The target is an SRPBCC family protein from the Terrabacteria group.

Target sequence: MVNYKISMDINKPINEVVSLYTNLGRMTEWEPGLKEIIETKGKLFNTGSEGVLVFHYQNQEMRMKTFVESNQLPKQITIIYEMMGTWNRCVNNFKQVNAITVWEMNVEFRFSKPTETPKEKFIEQTTSGMKLFKAFVEQN

Starting binder sequence: SRREERRRQARQMIQLIENMQREMDRVAERIEEAEEESDDDDSSSSASLAAISREPSPKLYLINMFLWQYYWELKEMLEEEEEEEEEEE

Predicted starting complex, target first:
Amino acid sequence: MVNYKISMDINKPINEVVSLYTNLGRMTEWEPGLKEIIETKGKLFNTGSEGVLVFHYQNQEMRMKTFVESNQLPKQITIIYEMMGTWNRCVNNFKQVNAITVWEMNVEFRFSKPTETPKEKFIEQTTSGMKLFKAFVEQN
Amino acid sequence: SRREERRRQARQMIQLIENMQREMDRVAERIEEAEEESDDDDSSSSASLAAISREPSPKLYLINMFLWQYYWELKEMLEEEEEEEEEEE
Repeated sequence: MVNYKISMDINKPINEVVSLYTNLGRMTEWEPGLKEIIETKGKLFNTGSEGVLVFHYQNQEMRMKTFVESNQLPKQITIIYEMMGTWNRCVNNFKQVNAITVWEMNVEFRFSKPTETPKEKFIEQTTSGMKLFKAFVEQN
Repeated sequence: SRREERRRQARQMIQLIENMQREMDRVAERIEEAEEESDDDDSSSSASLAAISREPSPKLYLINMFLWQYYWELKEMLEEEEEEEEEEE
């Protein structure tokens, strides 16, 4: 099990940040490997909804299950992802401070076998993805 | 044979994951460079990072750690099958 927190400021108001984070039609603008989002139960991102994220890389299709454990936006959304025996829970917290949004992500990974990957690698990868979303929102 | 095809497919997936890791490492370097070049100007740094986001290259940060765990499981499986073949001969 791997757990960590990452915090980042986004220089936009909270409603703009949250609106873009949950905008399915624009998700490929900050997750370009993502090709399709299939809603399998309910409507994303309602609490209890389920979907499949379809990614393509080098002629390989990869599918990740997603489940919205809780949607309490604009303050919080919790999403569970599952792929190939690995499970991930992301708790996204948003707070407006003056004209900016403070974004905190609480991440938990669980594995079918113990991981040999250092925690620092998980943190680096998550931080890179968060920086790209922040940039996308700030240039919107 | 089925054993040979399974091993071939596993090696192909291992190579795909390694290629992706190298590309993502290069993207991470570019992110750091963009932040360093935009000393004191958040607007300039944000524009550079947003340009990186729009590139058609894979930025698979959401699934990356899932695939990395799978990579090690595939490597372990191939090592076990090689040991079994040597024992059977």

The structures and binding effects described here, however plausible, were computed and never measured.

The first variant was Y61L+E73L. The binder's Y61 lay against the target's Q125, S128, G129 and L132, while E73 hydrogen-bonded to target S112 and touched K113. Incorporating the pair was predicted to reduce affinity sharply. No reliable bound structure emerged. Leucine offers neither a flat ring nor a hydrogen-bonding group, so either loss could have mattered, and the starting design remained the current lead.

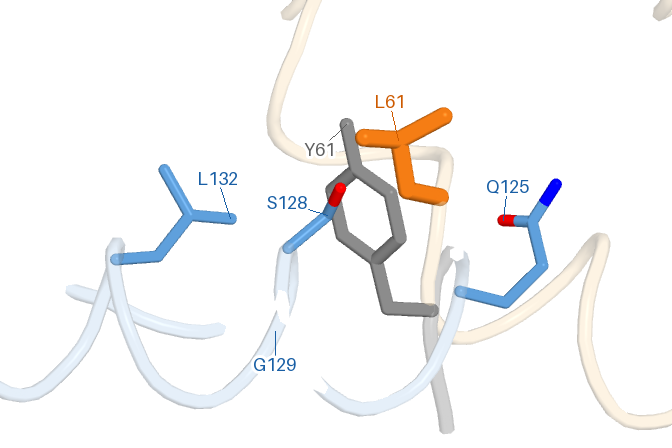
Y61L beside target Q125, S128, G129 and L132, with the old side chain gray, the new one orange and target residues blue. In every panel, a dashed line is a polar contact in that particular model; some don't hold up in repeat predictions, and the text doesn't count them.

Next came S46F+P58M+I63F. Binder S46 hydrogen-bonded to target E138, P58 rested on Y57, and I63 sat among F55, M62, M64 and M83. In the model, this variant looked like a much worse binder than the current lead. F46 gave up the E138 hydrogen bond and M58 moved to target L132. F63 kept the same neighbors, but nearby binder residues lost contacts, perhaps a sign of crowding.

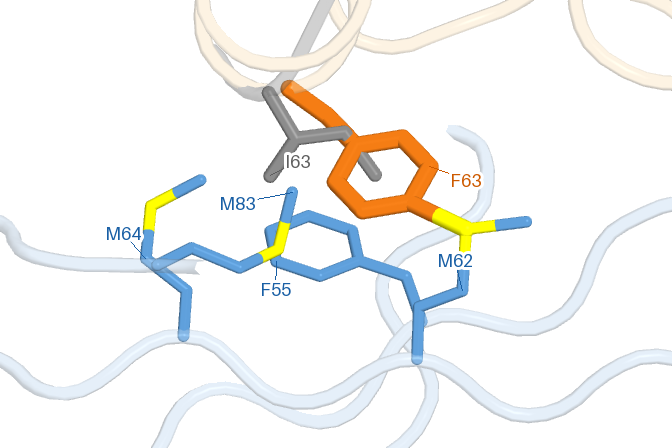
I63F among target F55, M62, M64 and M83.

In L16F+P58A+L60S, the outgoing side chains all touched target Y57, with L16 also reaching Q60 and L60 reaching G33 and F55. With these mutations applied, predicted binding was maintained. F16 extended to target M62, and S60 hydrogen-bonded to E31 and the P32 backbone. The binder's first helix lost other contacts, however, which may have offset the gains. The mutations were not kept.

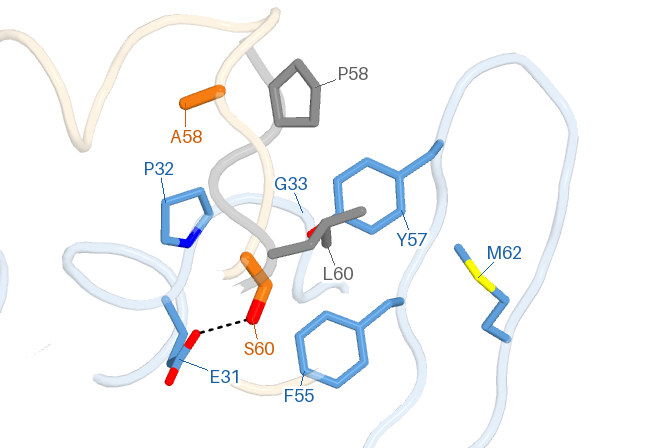
L60S and P58A near target E31, P32, G33, F55 and Y57.

E35L+I63M+M65S removed a salt bridge to target K131, changed the isoleucine beside F55, and shortened a methionine that touched F109, T117, K121, F122 and Q125. The modelled interaction lost strength against the current lead. L35 found no steady partner, M63 kept its neighbors, and S65 reached only F109 and F122. Serine was probably too small for that space, though the other mutations may share the blame.

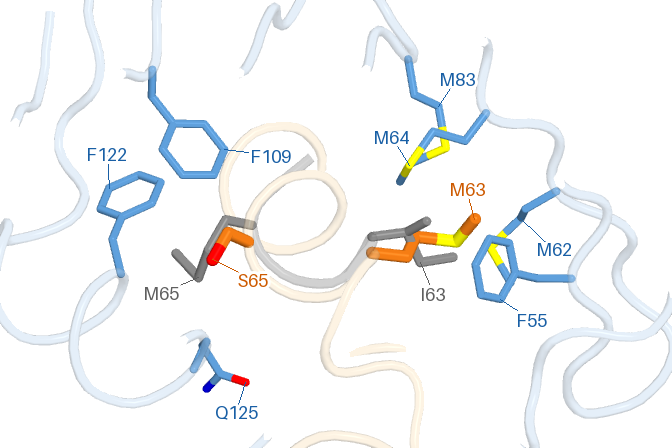
I63M and M65S with target F55, M62, M64, M83, F109, F122 and Q125.

D25Y+D42S+Q69Y followed. Binder D25 formed a salt bridge with target K121, D42 only grazed N11, and Q69 touched F111 while hydrogen-bonding to T115 and the K113 backbone. The complex was predicted to bind far less tightly than the current lead. It could not be modelled with confidence. Tyrosine lacks aspartate's charge and is bulkier than glutamine, so either polar contact may have been disrupted.

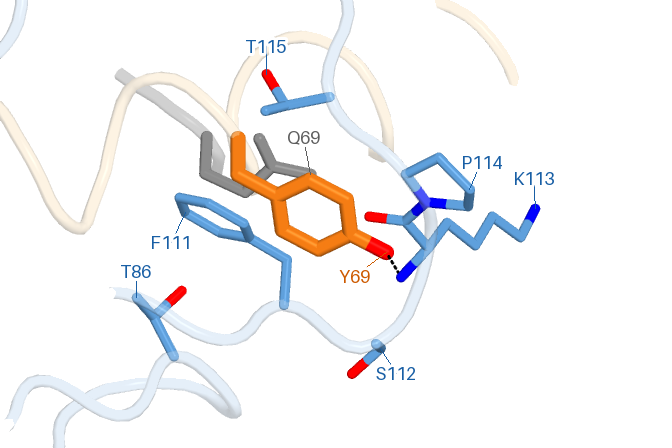
Q69Y beside target F111, S112, K113, P114 and T115.

A50M+L60K+L62D altered an alanine facing target A135 and Q139, and leucines at the patch formed by F55, Y57, M64 and Y81. Incorporating these mutations was expected to cut affinity severely. The binder had no dependable placement. Burying charges against such oily side chains is costly, which offers a likely explanation.

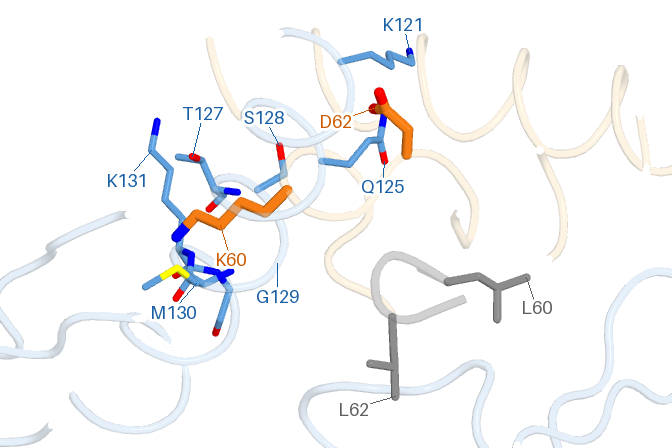
L62D and L60K, with the variant laid onto the earlier design's pose, shown with target K121, Q125, S128, G129 and L132.

S46A+A47G+I63F changed the serine bonded to target E138, an alanine barely reaching Q139, and again the isoleucine in the methionine-rich patch. The variant looked like a worse binder than the current lead in the prediction. A46 could not make the hydrogen bond, and F63 lost target M62 and M83. The ring may have fitted poorly, and glycine may have loosened the binder's second helix.

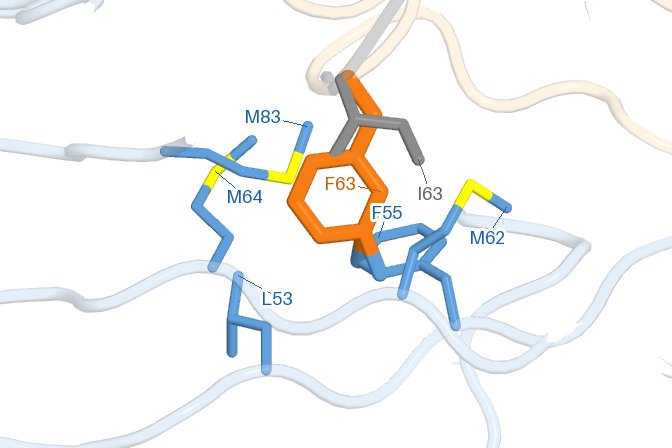
I63F with target L53, F55, M62, M64 and M83.

Then came N19D+Y61F+F66M. Binder N19 hydrogen-bonded to target Q58, Y61 lay along the helix carrying G129, and F66 sat among M64, Y81, E82, M83, T86, N88 and F109. With these applied, predicted binding was enhanced, and the variant became the current lead. D19 hardly touched the target, while F61 kept the tyrosine's contacts without its hydroxyl. M66 lost F109 but gained a backbone hydrogen bond to T86. Flexible methionine may have settled more easily than a ring, though no mutation was tested alone.

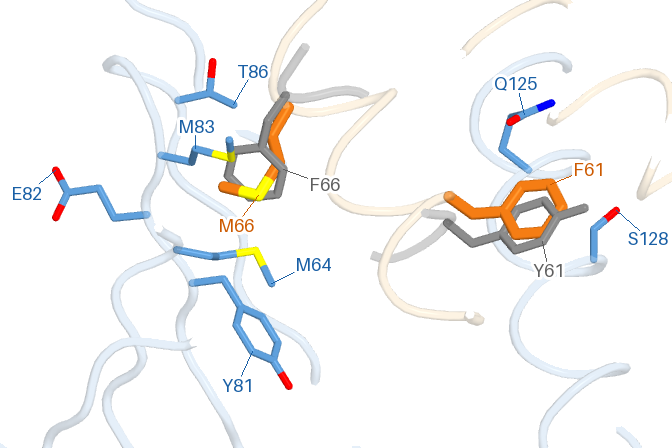
F66M and Y61F with target M64, Y81, M83, T86, Q125 and S128.

M20K+P58K was built on this new lead, where binder M20 touched target Y57 and M62, and P58 now nestled against W30, E31, G129 and L132. The computed interaction lost a great deal of strength. K20 kept only Y57, K58 barely reached P32, and binder S57 lost its hydrogen bond to target E31. Long, charged side chains seemed a poor substitute for nonpolar packing here.

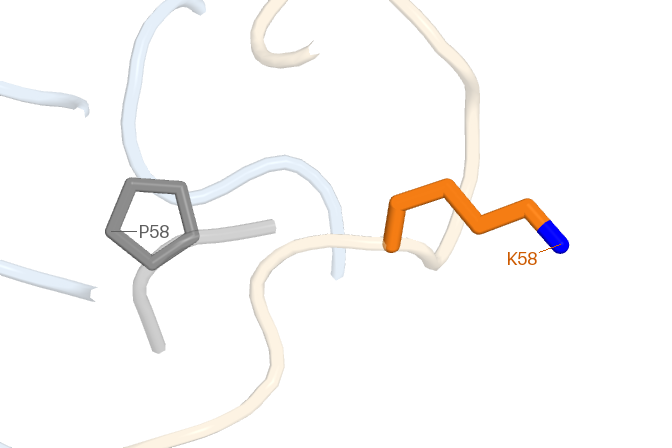
P58K, with the old binder laid onto the new pose and no target residue close enough to draw.

In M24L+S57P+M66S, binder M24 only brushed target Q125, S57 hydrogen-bonded to E31, and M66 filled the pocket around Y81 and M83. The complex was expected to bind much less tightly than the current lead. No convincing arrangement was found. Serine would leave that pocket largely empty, and proline would remove a hydrogen bond while stiffening the binder's loop.

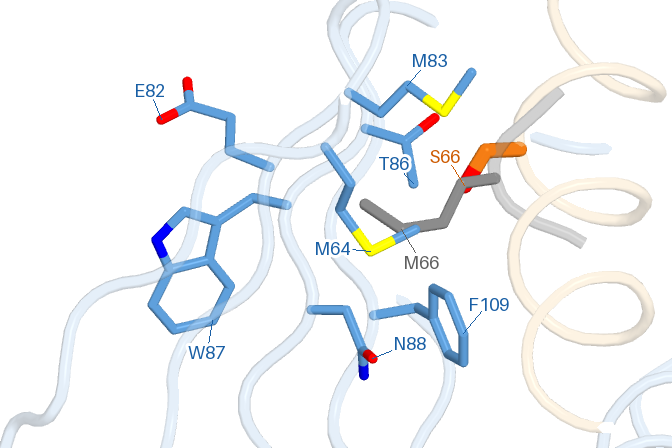
M66S among target M64, E82, M83, T86, N88 and F109.

L16H+E35H replaced a leucine resting on target Y57, Q58 and Q60, along with the glutamate paired with K131. Incorporating the histidines was predicted to reduce affinity greatly. The model gave no trustworthy complex. Histidine is more polar than leucine and carries no negative charge, so both contacts may have suffered.

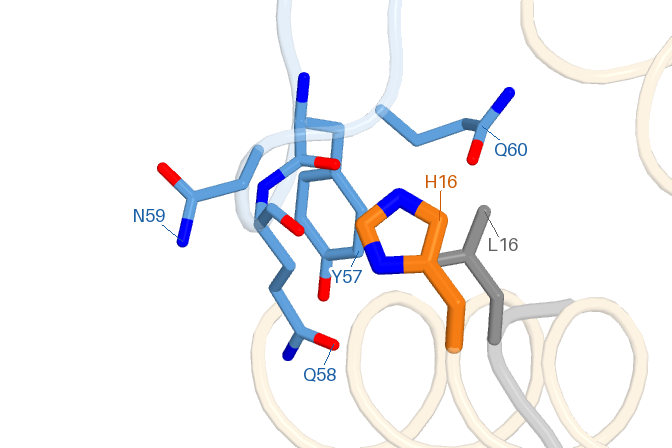
L16H near target Y57, Q58, N59 and Q60, with the variant laid onto the earlier design's pose.

L16A+K59H+L62Y changed that leucine again. It also replaced K59, which formed a salt bridge with target E31 and touched F55, M64 and Y81, and L62, which touched M64, Y81, N88 and F109. The modelled variant looked like a worse binder than the current lead. A16 scarcely reached the target, H59 shifted to M27, and Y62 touched N88 and C90. Lost hydrophobic packing was a plausible cause.

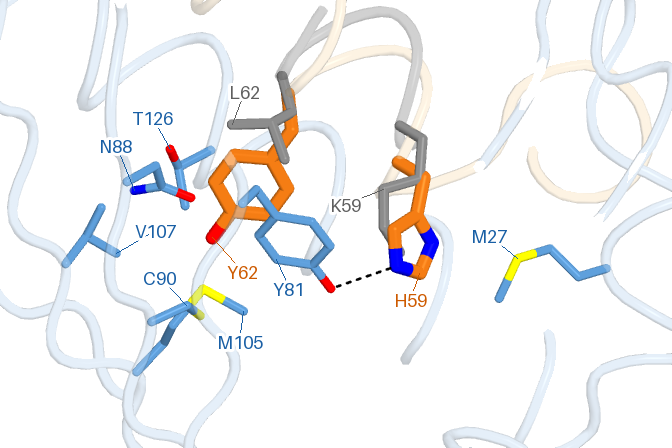
K59H and L62Y with target M27, Y81, N88 and C90.

L16F+K59I again changed the leucine on target Y57 and the lysine paired with E31. With both applied, binding was predicted to improve, making this the current lead. F16 added target M62, while I59 lost the salt bridge but kept a backbone hydrogen bond to E31 and contact with F55. A nonpolar side chain may suit that aromatic neighbor better than lysine or histidine. L16F had already appeared in a neutral variant, so its own share was unclear.

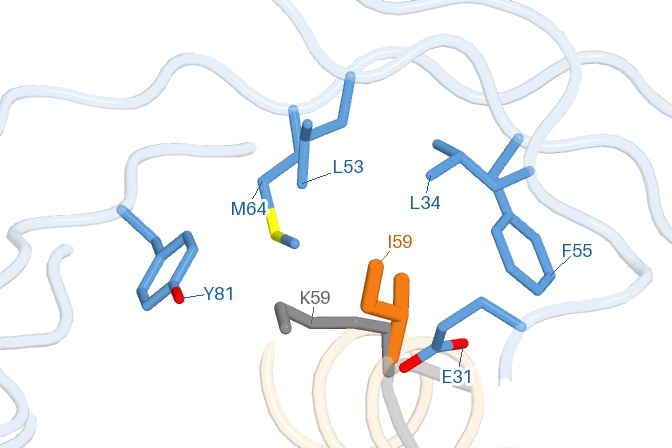
K59I with target E31, L34, L53, F55, M64 and Y81.

I52S+I63L+E73L changed an isoleucine just grazing target L132, the isoleucine beside F55, and the glutamate bonded to S112. The predicted interaction was far weaker than that of the current lead. No credible bound structure resulted, leaving the cause open. Every replacement of binder I63 had now appeared in a losing variant, hinting that its branched shape mattered, but E73L had also featured in an earlier loss.

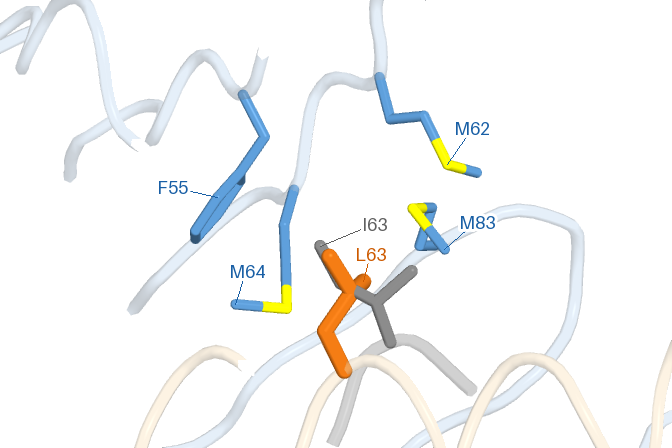
I63L among target F55, M62, M64 and M83.

In P58A+L60S+M65Q, binder P58 lay by target W30 and E31, L60 touched F55 and Y57, and M65 touched F109, F122, Q125 and T126. The complex was computed to bind more tightly and became the current lead. A58 and S60 made backbone hydrogen bonds with target G33 and P32, respectively, and S60 also bonded to E31. Q65 kept most of methionine's packing and added hydrogen bonds to Y4, T126 and the F122 backbone. Glutamine seemed to supply both the reach that serine lacked and polarity for those partners. The loop mutations had been part of a neutral variant, which pointed toward M65Q without isolating it.

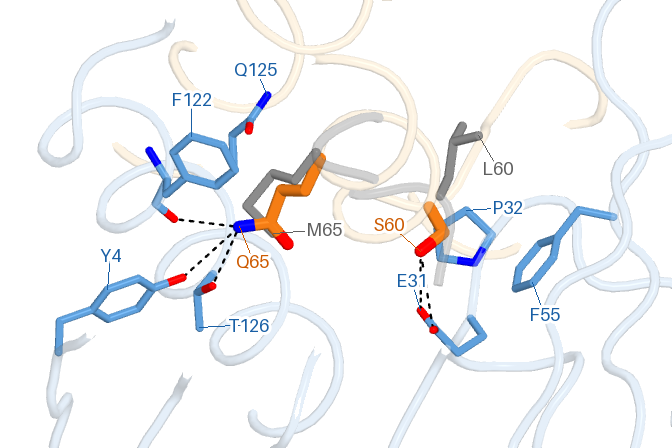
M65Q and L60S with target Y4, E31, P32, F55, F122, Q125 and T126.

D42P+S53A+E86A involved binder D42 and E86, which had no steady target contacts, and S53, which hydrogen-bonded to the target's W30 backbone. Incorporating them was not expected to alter affinity. A53 lost the bond but still touched W30, suggesting that the bond was dispensable. The current lead stayed.

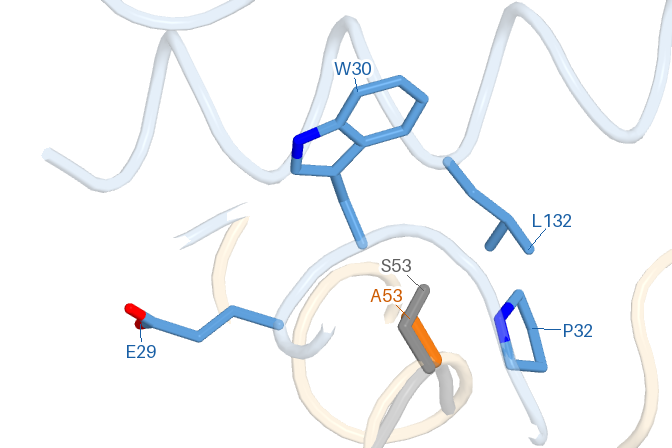
S53A near target E29, W30, P32 and L132.

F61Y+M66F+Y70L restored the original residues facing target G129 and the Y81 pocket, and replaced a tyrosine resting on M84. The variant looked like a worse binder than the current lead when modelled. Y61 lost target S128 and L132, although F66 and L70 kept their contacts. Binder N64 and W68 also lost hydrogen bonds to target Q125. This supported the earlier Y61F+F66M pair, without separating its members or clearing Y70L.

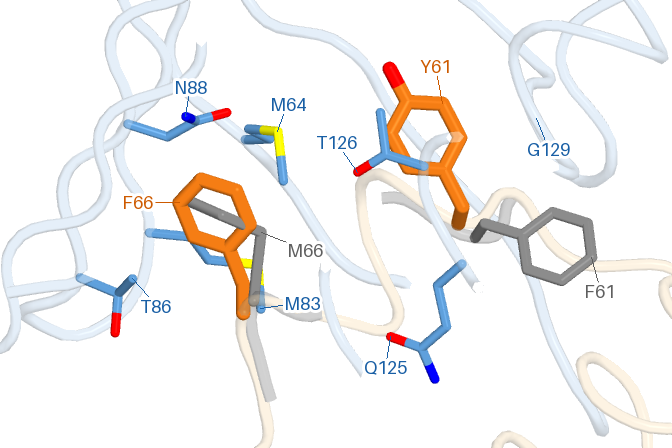
M66F and F61Y with target M64, M83, T86, N88, Q125, T126 and G129.

Q69N+Y70V shortened a glutamine that hydrogen-bonded to target M84, S112 and K113, and the tyrosine on M84. With these applied, predicted binding held steady, and the current lead was retained. N69 still bonded to S112 and the K113 backbone, and V70 still touched M84. Smaller side chains apparently sufficed when they preserved the main contacts.

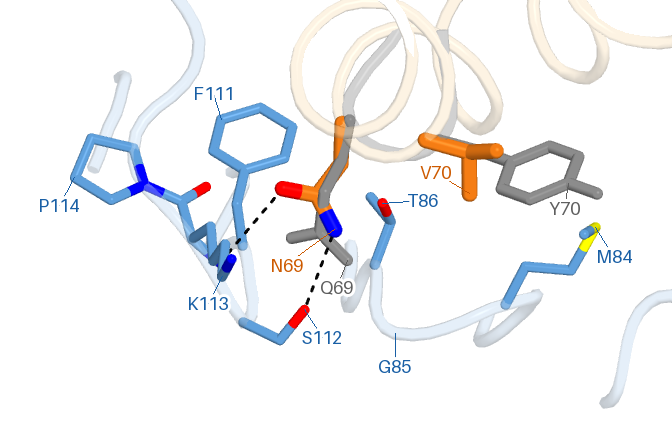
Q69N and Y70V with target M84, F111, S112 and K113.

The best design overall was the lead established by P58A+L60S+M65Q, which also carried L16F, N19D, K59I, Y61F and F66M. It had a confidently modelled interface and was predicted to bind far better than the start.

Final binder sequence: SRREERRRQARQMIQFIEDMQREMDRVAERIEEAEEESDDDDSSSSASLAAISREPSAISFLINQMLWQYYWELKEMLEEEEEEEEEEE

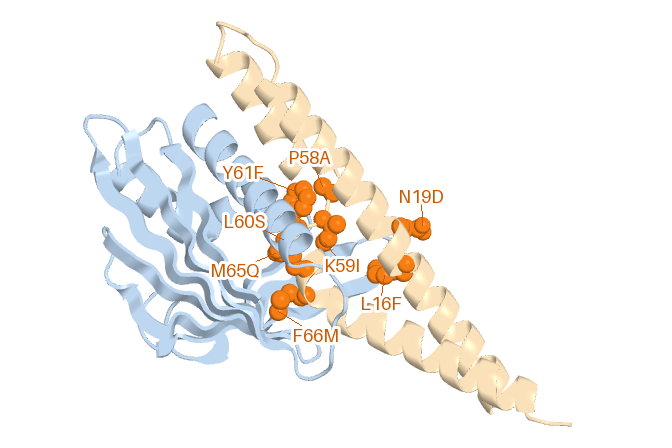
The whole final complex, with the target pale blue, the binder pale orange and side chains that differ from the start as orange spheres.

The predictions favor a binder whose third helix carries the interface with well-fitted hydrophobic side chains: phenylalanine at 61 against target G129 and L132, leucine at 62 and isoleucine at 63 on the patch around F55, M64 and Y81, and methionine at 66 beside M83. Binder position 65 appears to want a long polar side chain, with glutamine reaching target Y4 and T126, while 69 accepts either glutamine or asparagine near S112.

Around that core, the models favor small residues at binder positions 58 and 60 that bond to the target's E31–G33 loop, and nonpolar ones at 16, 20 and 59 near F55, Y57 and M62. The acidic D25, E35 and E73 seem worth keeping opposite target K121, K131 and K113. Changes to avoid include charges at binder positions 20, 58, 60 and 62, serine at 65 or 66, and replacements for I63. Since mutations always came in groups, each of these preferences remains an inference.